Target, a WHG domain-containing protein from the Terrabacteria group: MAAVNARSVAKALNCSTQPIFSYFSGMDDLKNALDQKAHDVFEQTVSEEAKDCPALEGSSNAYVRFATEQPRLFAHMFLREDGGMQSFGSELAREPMITAEASEKGLDSEKAKRVCEDVMLYAHGLAAMQATGRTNFTQPQIAQRVHEMHEMLLKK

Starting design, an 85-residue minibinder: MSKKEEEKEKAKKFLQLFSQIADFLIEQFKKGNVSKDEAREIFELVAELLIVILKLELGPSAGELVKEVKEIMKKQIEEFAKALN

Predicted starting complex, target first:
Amino acid sequence: MAAVNARSVAKALNCSTQPIFSYFSGMDDLKNALDQKAHDVFEQTVSEEAKDCPALEGSSNAYVRFATEQPRLFAHMFLREDGGMQSFGSELAREPMITAEASEKGLDSEKAKRVCEDVMLYAHGLAAMQATGRTNFTQPQIAQRVHEMHEMLLKK
Amino acid sequence: MSKKEEEKEKAKKFLQLFSQIADFLIEQFKKGNVSKDEAREIFELVAELLIVILKLELGPSAGELVKEVKEIMKKQIEEFAKALN
């Protein structure tokens, strides 16, 4: 029952022309559908913004931009104690990114994984600070900080 | 239909969806299924999500239309908050 309602809500969010209230059985169904759709949209946003950049830095910069421009949504997705739809680690070091980093930088798989994870952890710190208003860096400043950290990790 | 007319029709549909979600949230609030503060928080999250989706569908050339939609949603959130009082 809940899975059927969640699919109905996800369908409504993908198809903006459909009445939404006929697809919800309650608040939990709405929250679950928003969480799932937010995750899907986040991944699409990061992928599209990073497509013309080096994979690791492009994705990291897009992640921080999302947090900067959509702070409430970012905090909802990634800064809640109840876990949301995604764990912190599942977004940082996926195989396509590790493969791209290994190829781009001439690294073995283990080193590439560590570099990707550490850069994305750094990007998460920047994103959390931006989303909560504790820092107010511009996107060029973010890109420079991410680049400098990436270069530092590659030298180790 | 021209590209600009298609973009405006999409924006109108997004605003219509936003209004339908408002009605649902007000109904849930009146039934006691969500607090005033949580209902507003969720509605603001929906606004941000719909703006991201709209940007993805329209592309960078539609920046002024997206800005207009943001302003309309901002006003809708203010009216929503009044309806919860």

The binder's first helix lies against target F24, M27 and L30. Its second covers a nonpolar patch of target L34, V41 and L73, bordered by positively charged K31 and R72. All structures and binding effects here are computed, and none has been tested by experiment.

## Variant 1

Problem: In binder helix 1, L17 has no steady target contact and Q20 grazes target Q18. What do L17->E and Q20->R do?

Solution: They are expected to help, and both are carried forward. E17 hydrogen-bonds to the backbone of target I20 and F21, and R20 to that of F21. Binder F14, L49 and L50 also gain packing there, so the pair probably anchors this target loop.

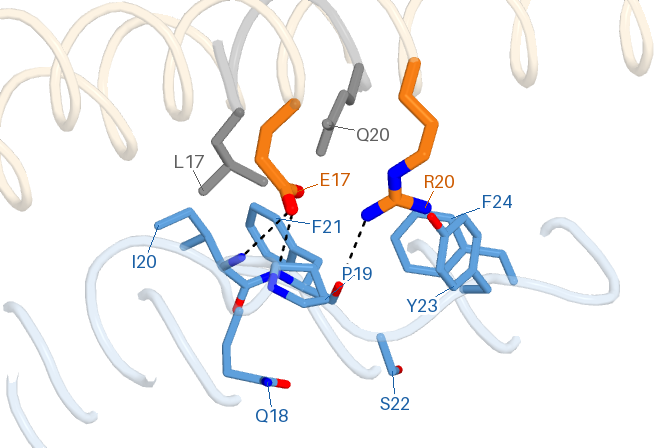
L17->E and Q20->R beside target I20, F21 and Y23, with old side chains gray, new ones orange and target residues blue. Each close-up shows one of several predicted models, with close polar atoms joined by dashes; only those that persist from model to model count as bonds in the text.

## Variant 2

Problem: Binder Q28 touches target M27, E38 forms a salt bridge with target K31, and L56 meets target Q44. How do Q28->L, E38->K and L56->Y fare?

Solution: The set is expected to hurt. Although Y56 adds a hydrogen bond to target T45, the salt bridge disappears, along with nearby packing. Repulsion between the new lysine and target K31 is a plausible cause.

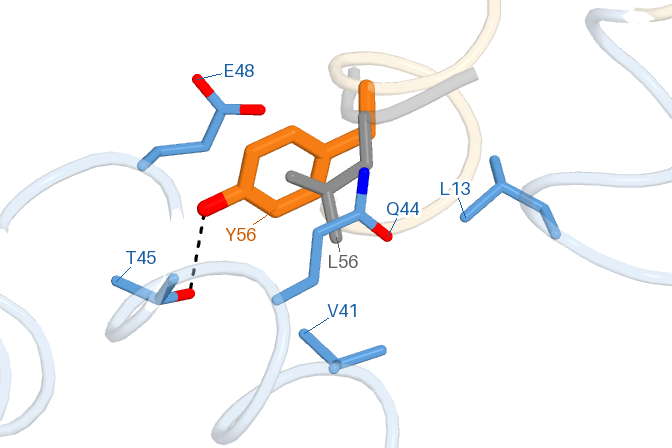
L56->Y near target V41, Q44 and T45.

## Variant 3

Problem: Binder E17 bonds to the target loop, Q28 touches target M27, and I53 rests on target K37 and V41. What follows from E17->R, Q28->K and I53->L?

Solution: Together they are expected to hurt. R17 lacks the backbone bonds, K28 still touches target M27, and L53 trades target K37 for L13. Altered packing or a charge beside methionine could contribute.

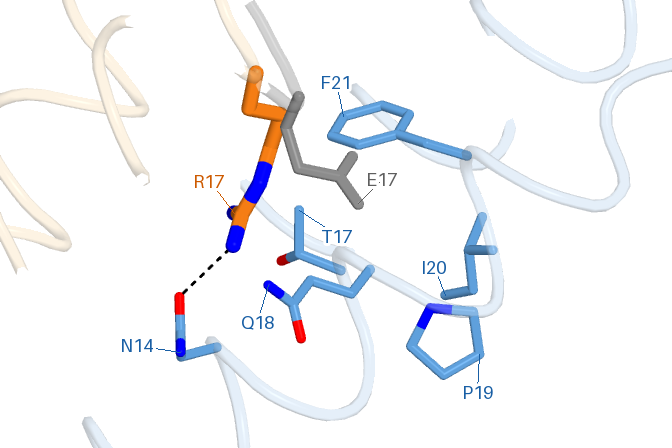
E17->R near target T17, Q18 and F21.

## Variant 4

Problem: Starting from those same contacts, what if E17->R comes with I53->M?

Solution: Little change is expected, and neither is kept. R17 touches target I20 without the backbone bonds, while M53 retains target K37 and V41. Those bonds therefore seem dispensable, which points toward Q28->K or I53->L in variant 3.

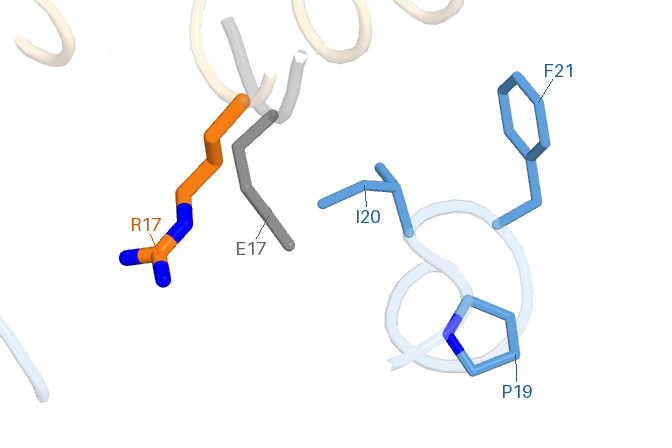
E17->R beside target P19, I20 and F21.

## Variant 5

Problem: Binder K13 grazes target T17, binder F24 covers target F24, S25, G26 and L30, and binder L45 sits among target L34, R72, L73 and H76. What do K13->H, F24->L and L45->S do?

Solution: They are expected to hurt badly. H13 gains a bond to the backbone of target Q18, but L24 retains only target F24, and S45 hardly reaches the target. The smaller side chains probably leave nonpolar surface uncovered.

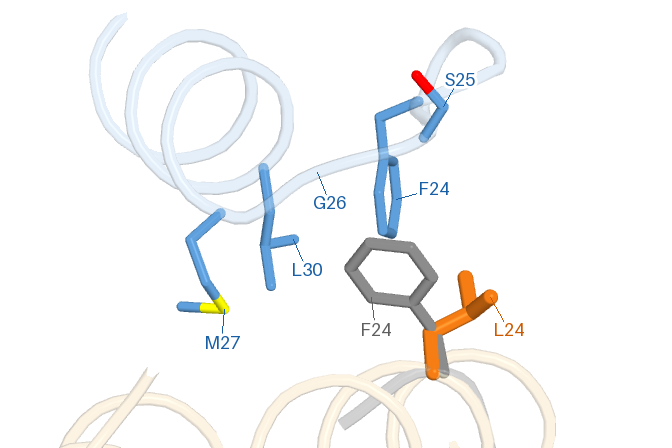
Binder F24->L beside target F24, G26 and L30.

## Variant 6

Problem: Binder E38 pairs with target K31, while binder E48 pairs with target R72 and bonds to the backbone of L73. What comes of E38->A and E48->Y?

Solution: This pair is expected to hurt greatly. The binder cannot be placed reliably, so its new contacts are unknown. Removing acidic partners from both basic residues may be the reason.

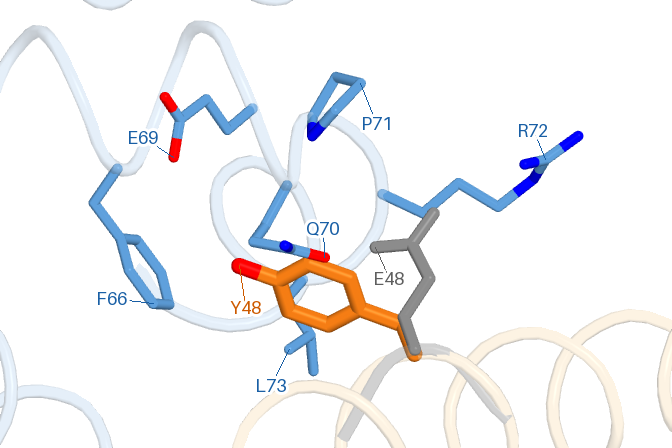
E48->Y near target Q70, R72 and L73, with the variant laid onto the earlier pose.

## Variant 7

Problem: Binder loop residue N33 grazes target M27. In helix 2, V52 touches target V41 and Q70, and L56 touches target Q44. How do N33->K, V52->A and L56->Q fare?

Solution: The trio is expected to help and joins the best design so far. K33 and A52 keep the same neighbors, while Q56 retains target Q44 and hydrogen-bonds to the backbone of V41. That bond may explain the gain, though no substitution is tested alone.

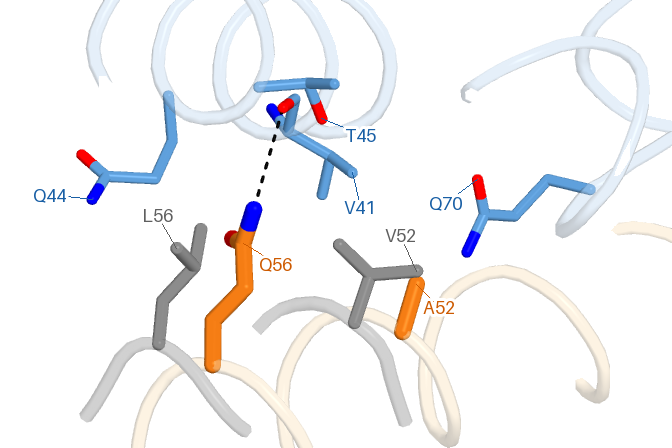
L56->Q and V52->A beside target V41, Q44 and Q70.

## Variant 8

Problem: Binder L45 and L49 share target L34 and L73, and Q56 bonds to target V41. What about L45->I, L49->F and Q56->H?

Solution: These are expected to hurt severely. I45 loses target L73, F49 loses target L34 and A38, and H56 bonds to target Q44 instead. The patch apparently depends on shape as well as hydrophobicity.

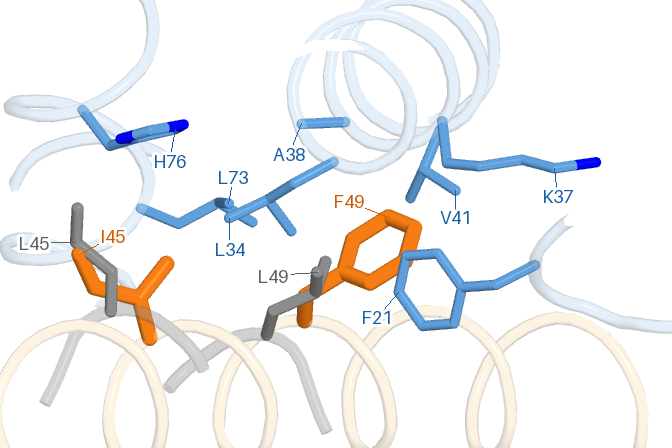
L49->F and L45->I among target L34, A38 and L73.

## Variant 9

Problem: Binder I21 touches target F21 and F24, while I72 and A81 in binder helix 3 make no steady contact. What do I21->V, I72->T and A81->E do?

Solution: The expected effect is neutral, so they are set aside. The shorter V21 keeps only target F21, and T72 and E81 stay off the interface. The lost contact seems minor.

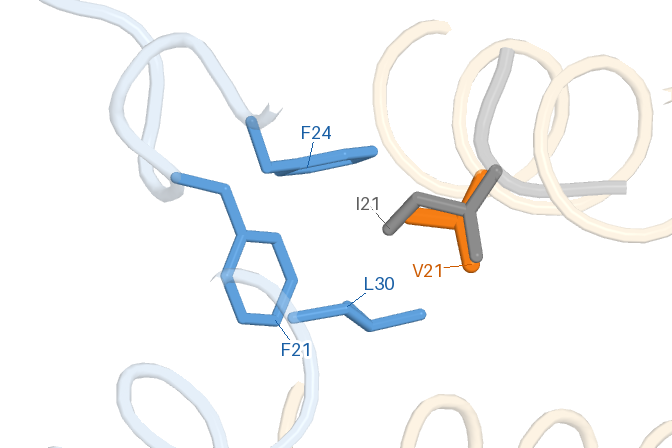
I21->V near target F21, F24 and L30.

## Variant 10

Problem: Binder K10 has no steady target contact. What if K10->I accompanies I21->V, beside the target's phenylalanines?

Solution: Again, no real change is expected. I10 finds no partner and V21 touches only target F21, supporting the idea that binder position 21 tolerates trimming.

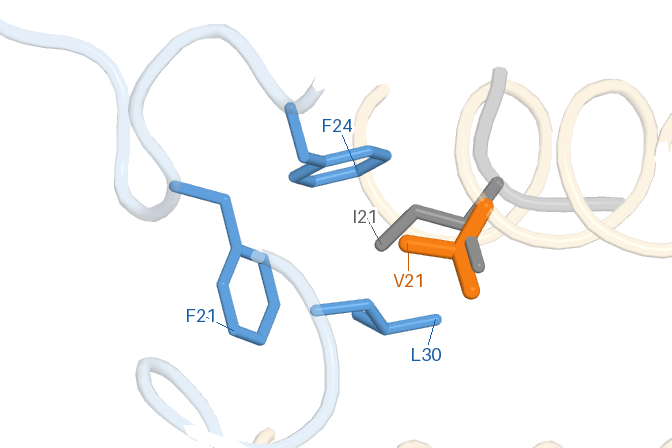
I21->V beside target F21 and F24.

## Variant 11

Problem: Binder Q28 touches target M27, and binder E48 bonds to the backbone of target R72 and L73. How do Q28->I and E48->M fare?

Solution: They are expected to hurt. I28 keeps its contact, but M48 merely rests against target R72. Methionine cannot reproduce the carboxylate's hydrogen bonds, which likely explains the loss.

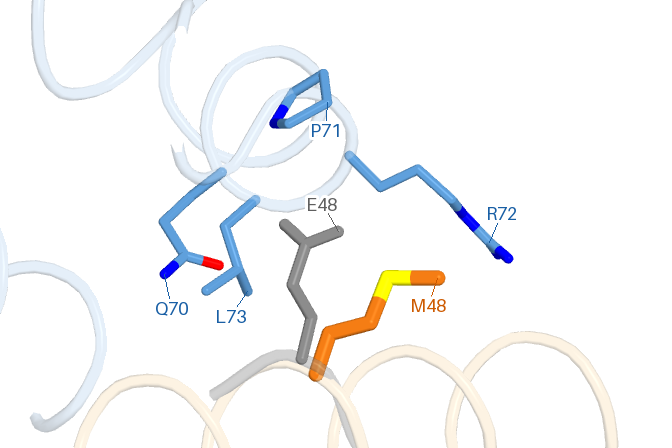
E48->M near target Q70, R72 and L73.

## Variant 12

Problem: Binder I21 touches target F21 and F24, and E44 forms a salt bridge with target R72. What follows from I21->L and E44->H?

Solution: They are expected neither to help nor to hurt, and the best design so far stands. L21 shifts to target F24 and L30. H44 still leans on target R72, suggesting that this salt bridge is optional.

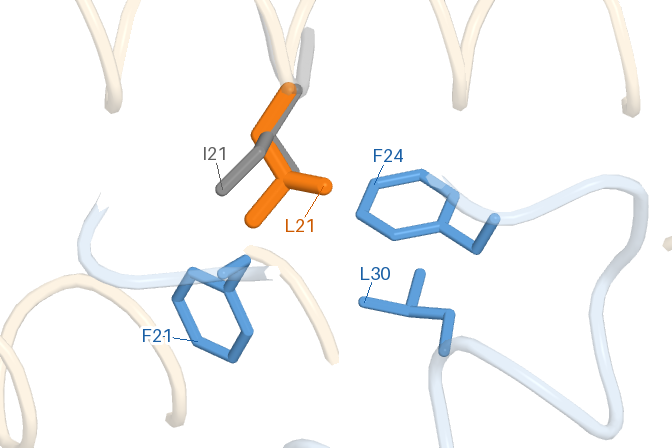
I21->L among target F21, F24 and L30.

## Variant 13

Problem: Binder R20 bonds to target F21, E44 pairs with target R72, and L49 nestles among target F21, L34, K37, A38 and L73. What do R20->P, E44->W and L49->F do?

Solution: The combination is expected to hurt greatly. The binder adopts a different pose, with P20 on target D118 and F49 on target L92, L121 and H124. Proline may distort helix 1, and the aromatics may crowd the original site.

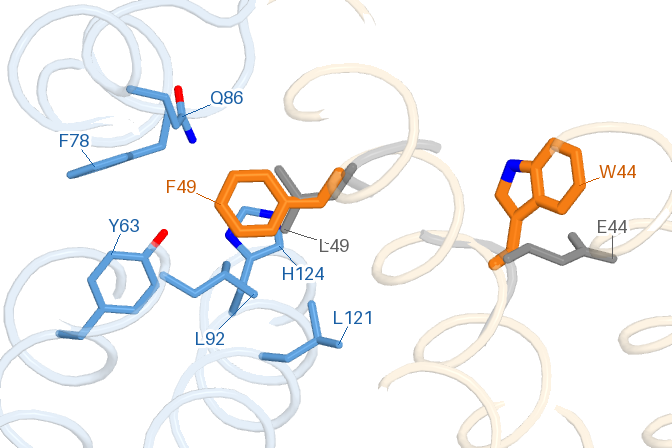
L49->F and E44->W with target L92, L121 and H124, the old binder laid onto the new pose.

## Variant 14

Problem: Binder K33 grazes target M27, while binder E48 bonds to the target backbone and L49 fills the nonpolar patch. What about K33->R, E48->D and L49->F?

Solution: They are expected to hurt badly. D48 forms a salt bridge with target R72 but loses the backbone bonds, probably because it is shorter. F49 keeps leucine's neighbors, yet binder I42, E44 and A52 lose contacts, perhaps displaced by its bulk.

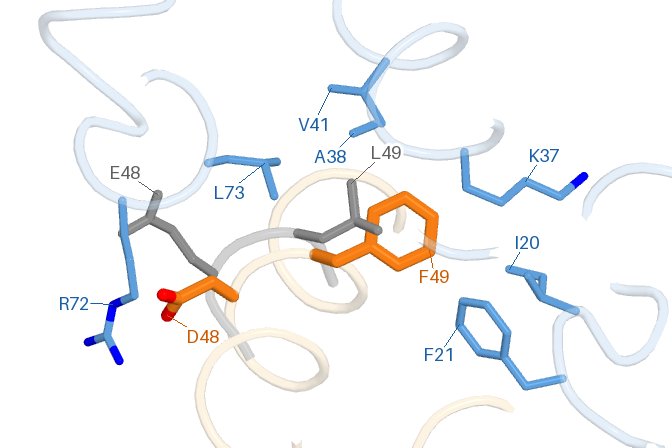
L49->F and E48->D near target F21, R72 and L73.

## Variant 15

Problem: In binder helix 2, E41 has no steady contact, E44 pairs with target R72, and L49 occupies the patch. How do E41->V, E44->D and L49->M fare?

Solution: This set is expected to hurt. V41 gains no contact, D44 scarcely reaches target R72, and M49 loses target A38. Looser packing along the helix is a possible cause.

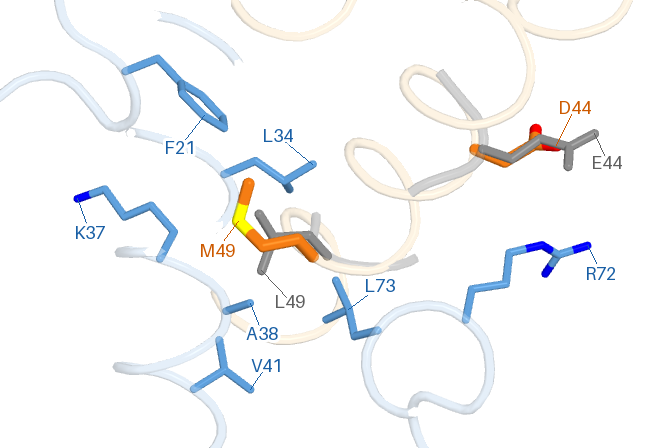
L49->M and E44->D near target L34, A38 and R72.

## The design and its site

Variant 7 is the best overall, carrying L17->E, Q20->R, N33->K, V52->A and L56->Q with a confidently predicted interface: MSKKEEEKEKAKKFLQEFSRIADFLIEQFKKGKVSKDEAREIFELVAELLIAILKQELGPSAGELVKEVKEIMKKQIEEFAKALN

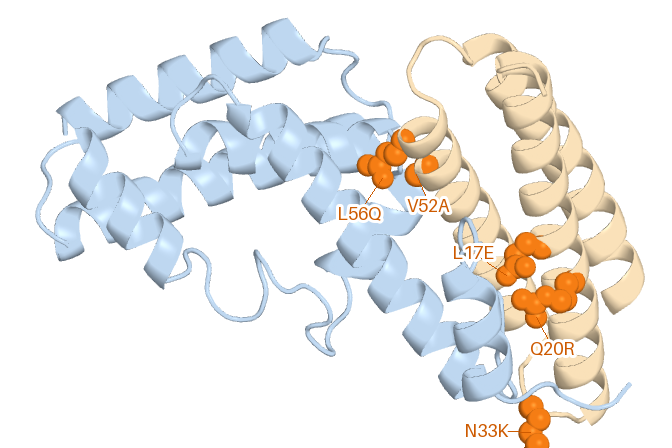
The final complex, target pale blue and binder pale orange, with side chains changed from the start as orange spheres.

The predictions favor a nonpolar binder core, with F24 against target L30 and leucines at 45 and 49 over target L34 and L73. Around it they favor glutamate at 38 for target K31, glutamate at 48 for the backbone of target R72 and L73, and polar side chains that reach the target backbone, such as R20 and Q56. Binder positions 17 and 21 appear more forgiving, and 44 accepts histidine.

Because the substitutions come in groups, individual roles remain inferences. With that caution, the predictions argue against shrinking binder positions 24 and 45, placing phenylalanine at 49 or proline at 20, and replacing the glutamates at 38 and 48.